User: The target is a DUF4440 domain-containing protein from Asteroidea.

Target sequence: MSELRQAIDKQNAEFEKHFAANDMEALKKLYTDDCRLMPHGKDTQIGSQSIPEIFGEVIKAGGTSLSLVADEVGPLGPVGTGDMVFERGHYKFSKPDGSAFAVGKHVVIWKKTSEGYKLYIDIFNDN

Starting minibinder: GGLSLDSEDWKEMLRRVLERLDKIAKGLLTPEDKRKARRTVEEFVKEFNKVPPEEKKEFISKFKDRVVEKYPGKLMLIVAIFLFLNEVAERLDQ

Model: All structures and binding changes here are computational predictions, unconfirmed by measurement.

User: What does the binder mutant D33M/L83K do? Asp33 in helix 2 forms a salt bridge with target Lys42, and Leu83 in helix 4 rests against target Lys60 and Ala61.

Model: It is predicted to weaken binding greatly. Lys83 pairs with target Glu57, but Met33 finds no stable partner and binder Asn86 loses its hydrogen bond to Lys60. The new salt bridge apparently cannot cover the losses.

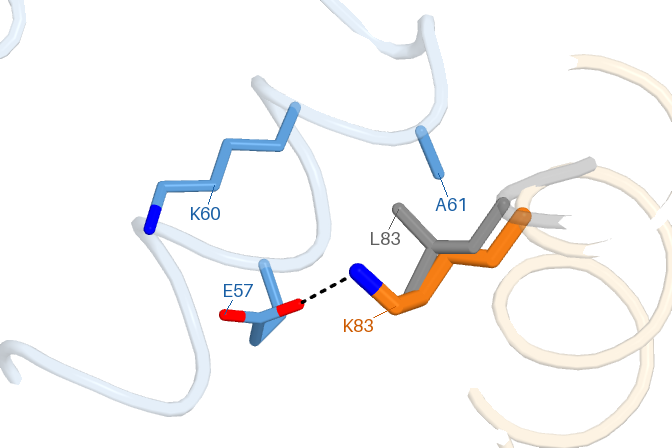
L83K beside Glu57, Lys60 and Ala61, with the old side chain gray, the new one orange and target residues blue. These views use one predicted model apiece and draw its polar contacts as dashes; the text follows the consensus of the predictions, so the two can differ.

User: And I24R/L29E? Ile24 in helix 1 lies against target Glu53, Ile54 and Glu57, with a backbone hydrogen bond to Ser50. Loop residue Leu29 grazes target Lys42.

Model: The predicted effect is negative. Arg24 pairs with Glu57 and Glu29 with Lys42, but each nears a like charge, target Lys60 and Asp43 respectively. The binder loop gains some contacts while Leu28, Thr30 and Asp33 lose others, probably a poor trade.

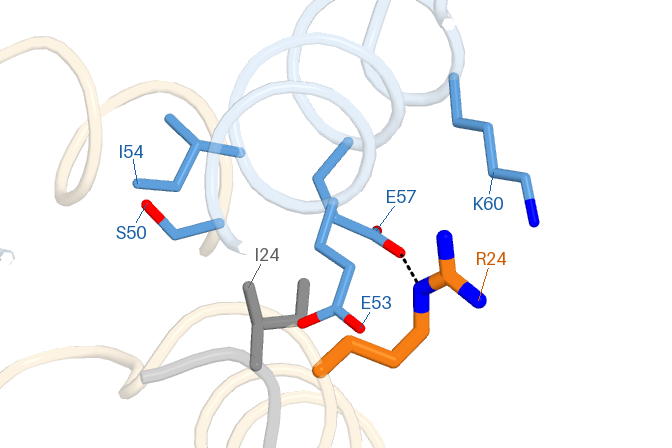
I24R with target Ser50, Glu53, Ile54, Glu57 and Lys60.

User: What about A25L/N86Q? Loop residue Ala25 brushes target Gln45 and Ser50, while Asn86 in helix 4 hydrogen-bonds to the backbone of target Lys60 and Ala61.

Model: This mutant badly underperforms in silico. Leu25 leans on Gln45, but Gln86 hardly reaches Lys60. The longer amide may be misplaced for those hydrogen bonds.

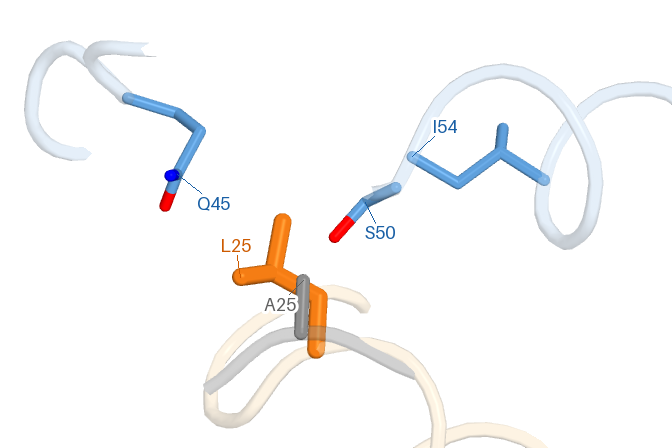
A25L with target Gln45, Ser50 and Ile54.

User: Suppose that mutation at Ala25 comes as A25L/L75Y. Leu75 in helix 4 nestles among target Val58, Phe93, Phe101 and Ala102.

Model: Predicted binding is much weaker, with no reliable binding mode. Tyrosine may be too large and polar for that hydrophobic patch, though Leu25 could also contribute.

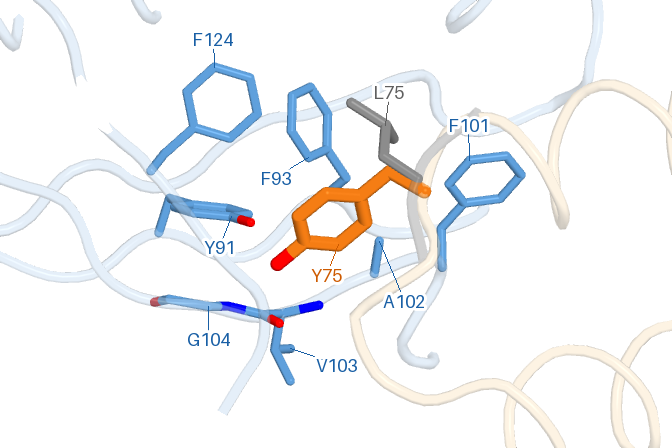
L75Y overlaid on the earlier pose, near target Phe93, Phe101 and Ala102.

User: How does L29K/F82L fare? Leu29 skims target Lys42, and Phe82 in helix 4 covers target Ala61 and Phe101.

Model: The predicted effect is strongly negative, and the binder's placement becomes uncertain. Losing the aromatic ring against Phe101 is one possible cause.

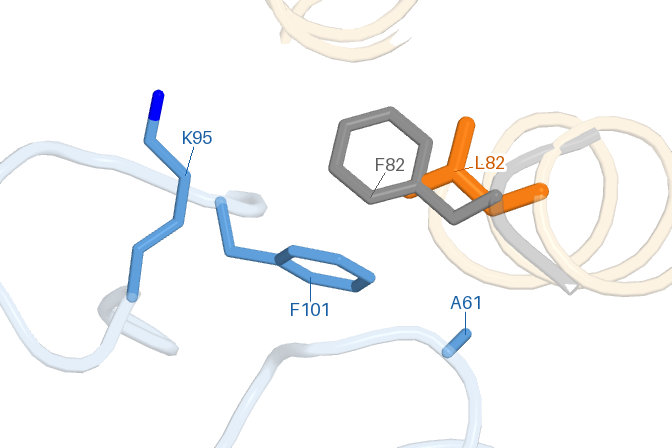
F82L with target Ala61, Lys95 and Phe101.

User: F82I/N86Y alters both the ring on target Phe101 and the amide bonded to the target backbone. What happens?

Model: It is predicted to weaken binding sharply. No dependable complex emerges, so lost packing and lost hydrogen bonds both remain suspects.

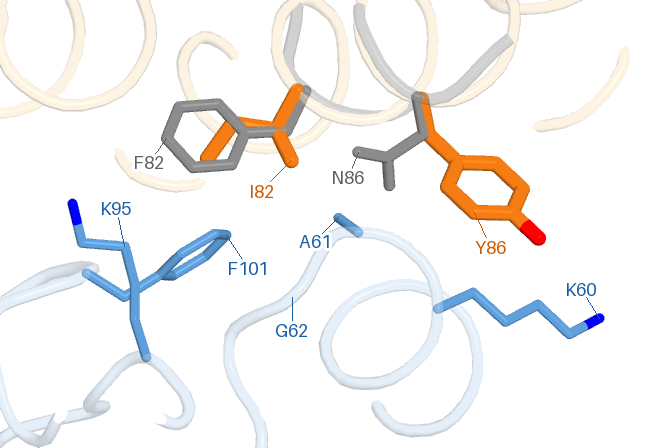
F82I/N86Y overlaid on the earlier pose, near target Lys60, Ala61 and Phe101.

User: And L21V/K74L? Leu21 in helix 1 touches target Glu57, and loop residue Lys74 forms a salt bridge with target Asp126.

Model: It falls far below the running best in silico. Val21 has no lasting contact, Leu74 shifts to target His40, and binder Leu75 leaves Ala102. Despite a new hydrogen bond from binder Lys26 to Gln45, the lost reach and charge probably dominate.

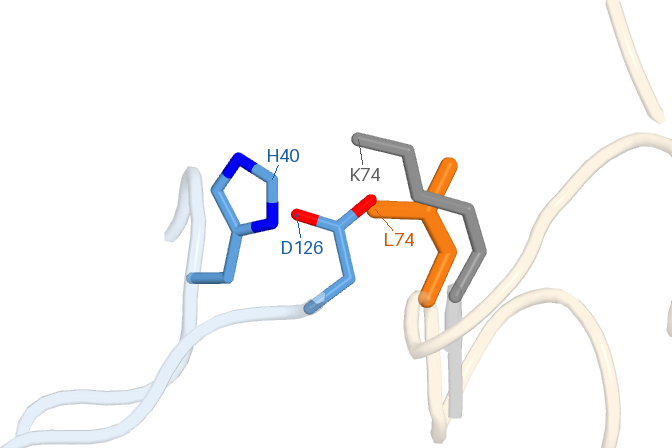
K74L with target His40 and Asp126.

User: What does G73V do? This loop glycine lightly touches target Tyr91, Ala102, Val103 and Asp126.

Model: Alone, it is predicted to weaken binding severely, leaving no trustworthy pose. Valine may crowd the target or resist a backbone shape that glycine allows.

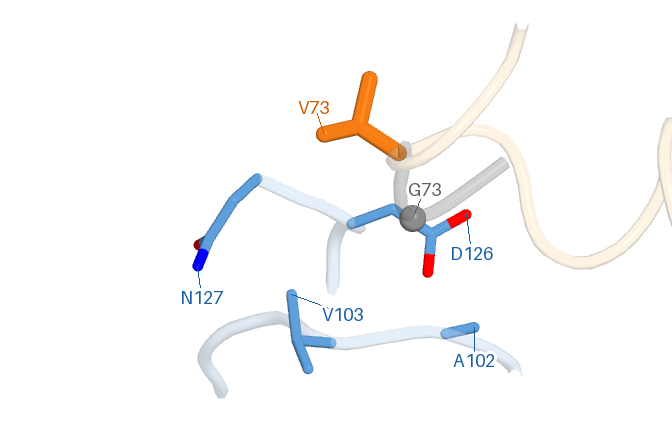
G73V with target Ala102, Val103, Asp126 and Asn127.

User: What if D33W replaces the acid paired with target Lys42?

Model: The predicted effect is heavily negative, and the docking is unresolved. Tryptophan removes the charge and adds bulk, and either could matter.

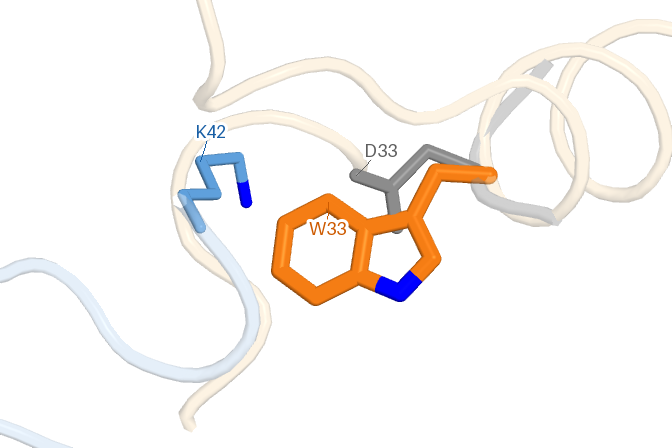
D33W overlaid on the earlier pose, beside target Lys42.

User: How about K74M/L83I? Lys74 pairs with target Asp126, and Leu83 contacts target Lys60 and Ala61.

Model: It underperforms by a wide margin in silico. Met74 only grazes Asp126, and Ile83 keeps just Ala61. Binder Thr30 and Leu75 also lose contacts. As with Leu74, the missing positive charge is a plausible cause.

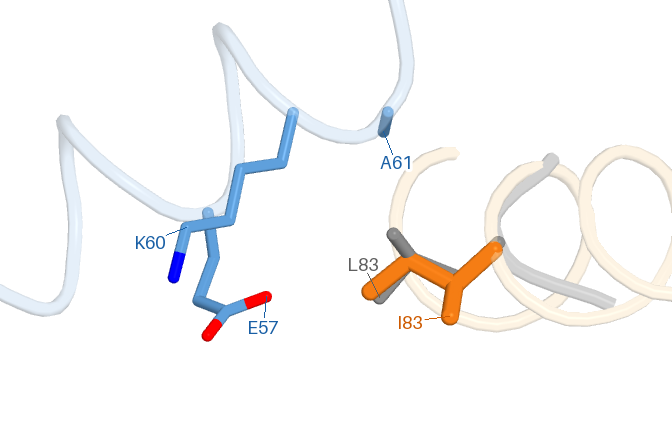
L83I with target Glu57, Lys60 and Ala61.

User: And L28F? Loop residue Leu28 sits against target Ile54 and makes a backbone hydrogen bond to target Lys42.

Model: This is predicted to weaken binding. Phe28 keeps the hydrogen bond but loses Ile54, suggesting that a flat ring fits less well than leucine.

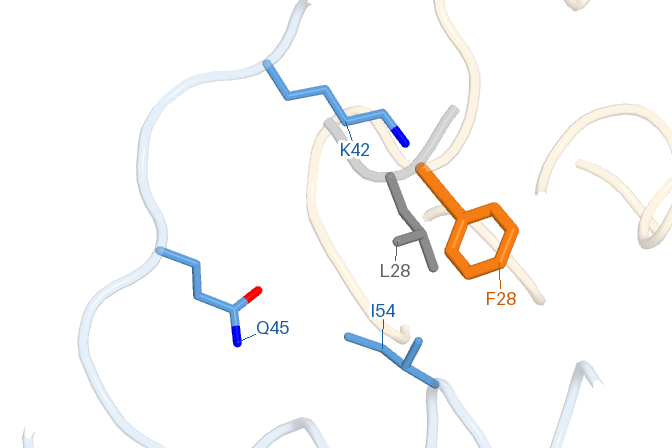
L28F with target Lys42, Gln45 and Ile54.

User: What does L28Q do at that same contact with Ile54?

Model: Predicted binding drops steeply, with no credible arrangement of the pair. A polar amide is probably a poor partner for hydrophobic Ile54.

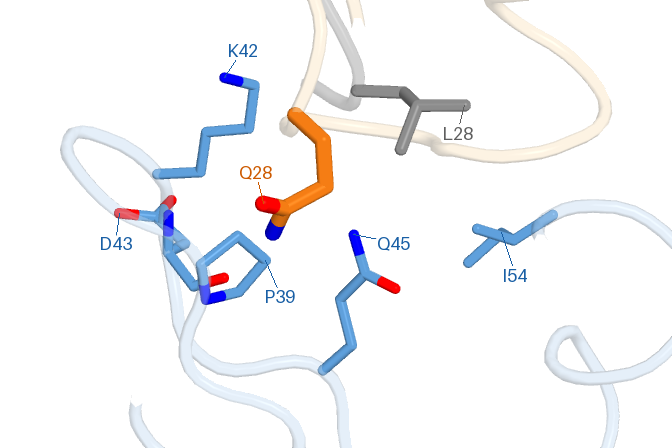
L28Q overlaid on the earlier pose, near target Lys42, Gln45 and Ile54.

User: And I24V, where isoleucine spans target Ser50, Glu53, Ile54 and Glu57?

Model: The predicted effect is large and negative. Val24 retains Glu53 and Ile54 but loses Glu57 and the Ser50 hydrogen bond, while binder Leu75 leaves Ala102. One carbon fewer may change how the binder seats.

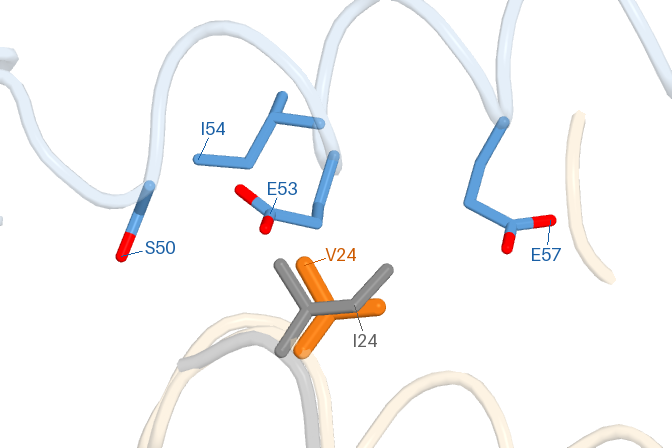
I24V with target Ser50, Glu53, Ile54 and Glu57.

User: What about G27A/N86H? Loop residue Gly27 brushes target Lys42, and Asn86 bonds to the backbone of target Lys60 and Ala61.

Model: The mutant greatly underperforms in silico and cannot be placed reliably. Alanine may strain the loop, or histidine may miss asparagine's hydrogen bonds.

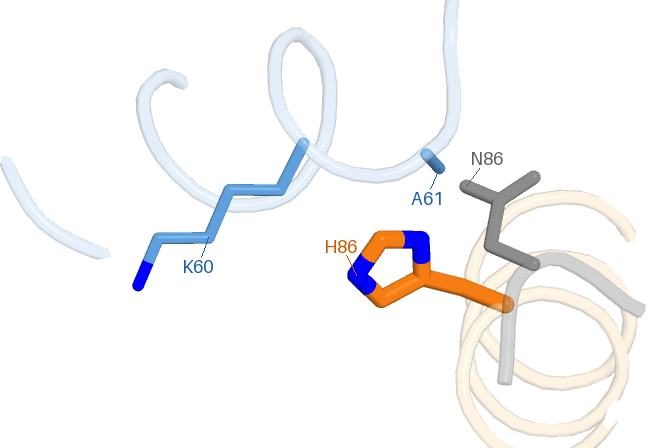
N86H with target Lys60 and Ala61.

User: How does L75P/N86V do, changing the leucine in the target's hydrophobic patch along with that asparagine?

Model: It is predicted to weaken binding drastically, with no clear binding mode. Proline would cover less of the patch, and valine's side chain cannot hydrogen-bond.

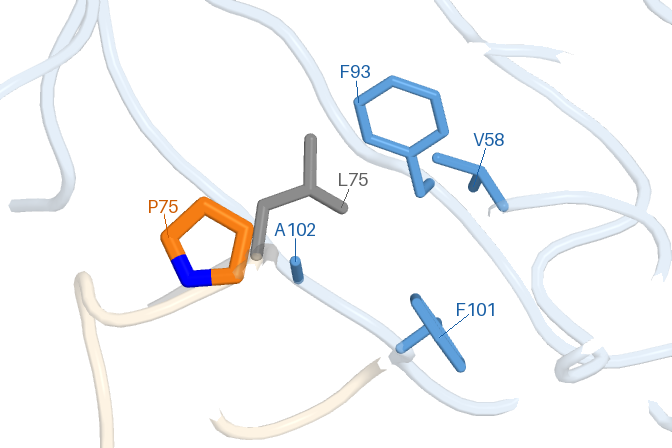
L75P overlaid on the earlier pose, near target Val58, Phe93, Phe101 and Ala102.

User: And L29M/F82L, at the light contact with target Lys42 and the ring on target Ala61 and Phe101?

Model: The predicted effect is again very negative, and the pose uncertain. Methionine is a mild substitution, so suspicion falls on the recurring F82L, although no mutant isolates it.

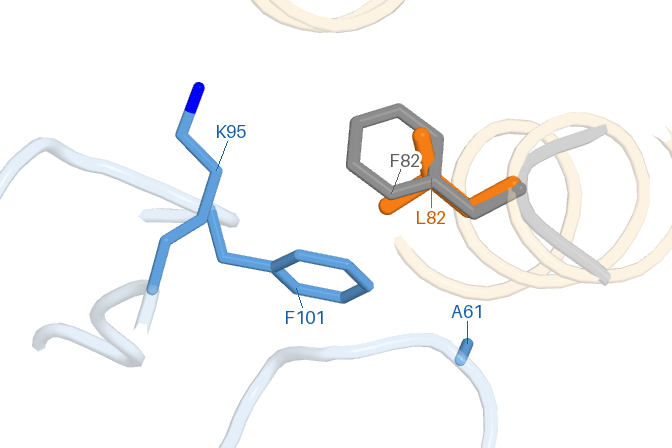
F82L overlaid on the earlier pose, near target Ala61, Lys95 and Phe101.

User: What does A25S do, where alanine just reaches target Gln45 and Ser50?

Model: It is predicted to strengthen binding and replaces the starting design as the running best. Ser25 hydrogen-bonds to Gln45. Its hydroxyl likely suits this polar spot while adding little bulk.

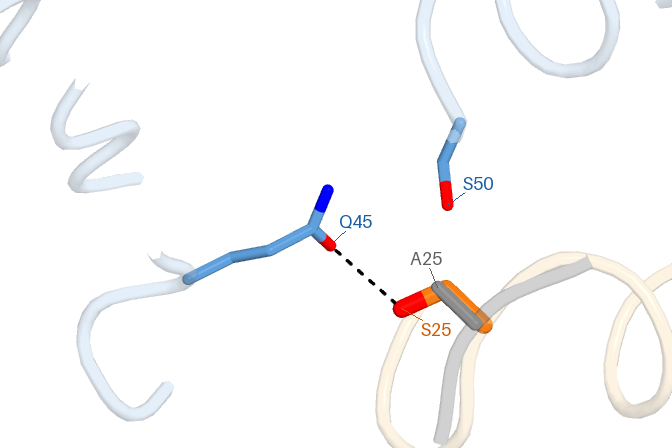
A25S with target Gln45 and Ser50.

User: What about adding D33E/V68I? Asp33 pairs with target Lys42, and Val68 in helix 3 contacts target Ala100 and Phe101.

Model: This far outperforms the running best in silico, and both mutations carry forward with A25S. Glu33 keeps the salt bridge, Ile68 rests on target Lys95 instead, and binder Arg20 no longer sits near the like charge of Lys60. The longer side chains may reach their lysines more comfortably, but neither can be credited alone.

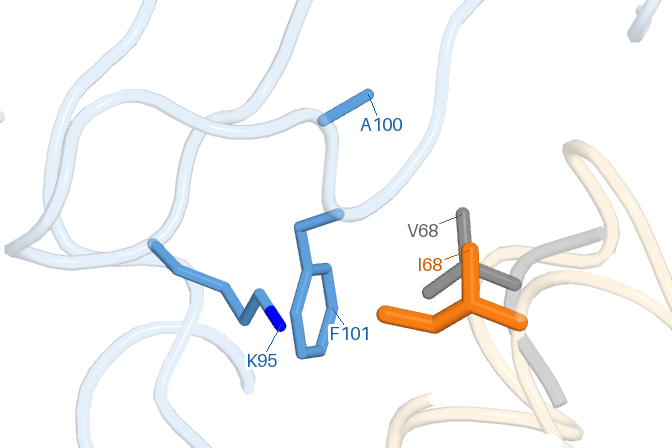
V68I with target Lys95, Ala100 and Phe101.

User: And V79L on top of that? Val79 in helix 4 sits among target Glu57, Val58, Ala61 and Phe101.

Model: Predicted binding weakens greatly, and no convincing pose remains. Leucine probably overfills a space that valine fits snugly.

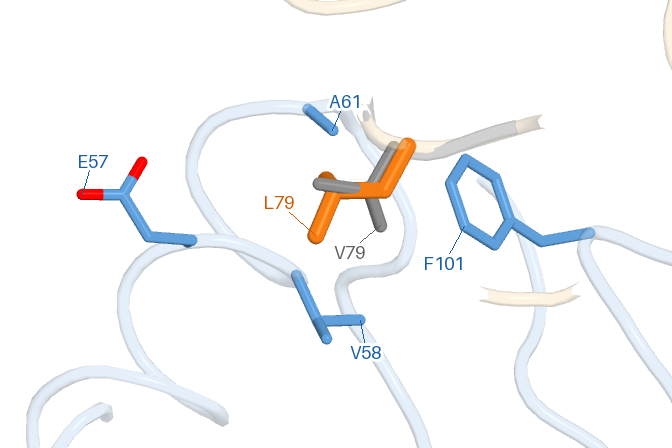
V79L overlaid on the earlier pose, near target Glu57, Val58, Ala61 and Phe101.

User: Which design is best overall?

Model: A25S/D33E/V68I, which far outperforms the start in silico and has a confidently predicted interface.

Its sequence: GGLSLDSEDWKEMLRRVLERLDKISKGLLTPEEKRKARRTVEEFVKEFNKVPPEEKKEFISKFKDRVIEKYPGKLMLIVAIFLFLNEVAERLDQ

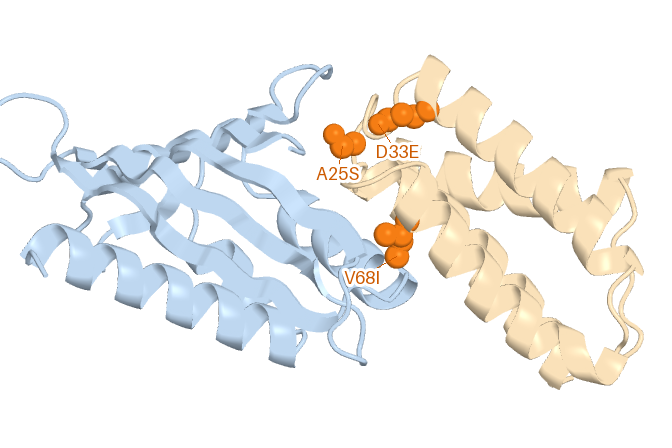
The final complex, with the target pale blue, the binder pale orange and the changed side chains as orange spheres.

User: What does this target want from a binder?

Model: The predictions favor a close hydrophobic fit. Binder Leu75, Ile78, Val79, Phe82 and Leu83 cover the surface around target Val58, Ala61, Phe93 and Phe101, while Ile24 and Leu28 hold target Ile54. Isoleucine at 68, against target Lys95, belongs to the best combination.

Around that, they favor matched charges: binder Arg20 with target Glu57, Glu33 with Lys42, Asp65 with Lys95, and Lys74 with Asp126. Small polar side chains supply hydrogen bonds, from Ser25 to target Gln45 and from Asn86 to the backbone of target Lys60 and Ala61.

They disfavor trimming Ile24, enlarging Gly73 or Val79, putting a ring or amide at 28, and trading packing for new salt bridges. Replacing Lys74, Leu75, Phe82, Leu83 or Asn86 also looks risky, though that evidence comes only from double mutants.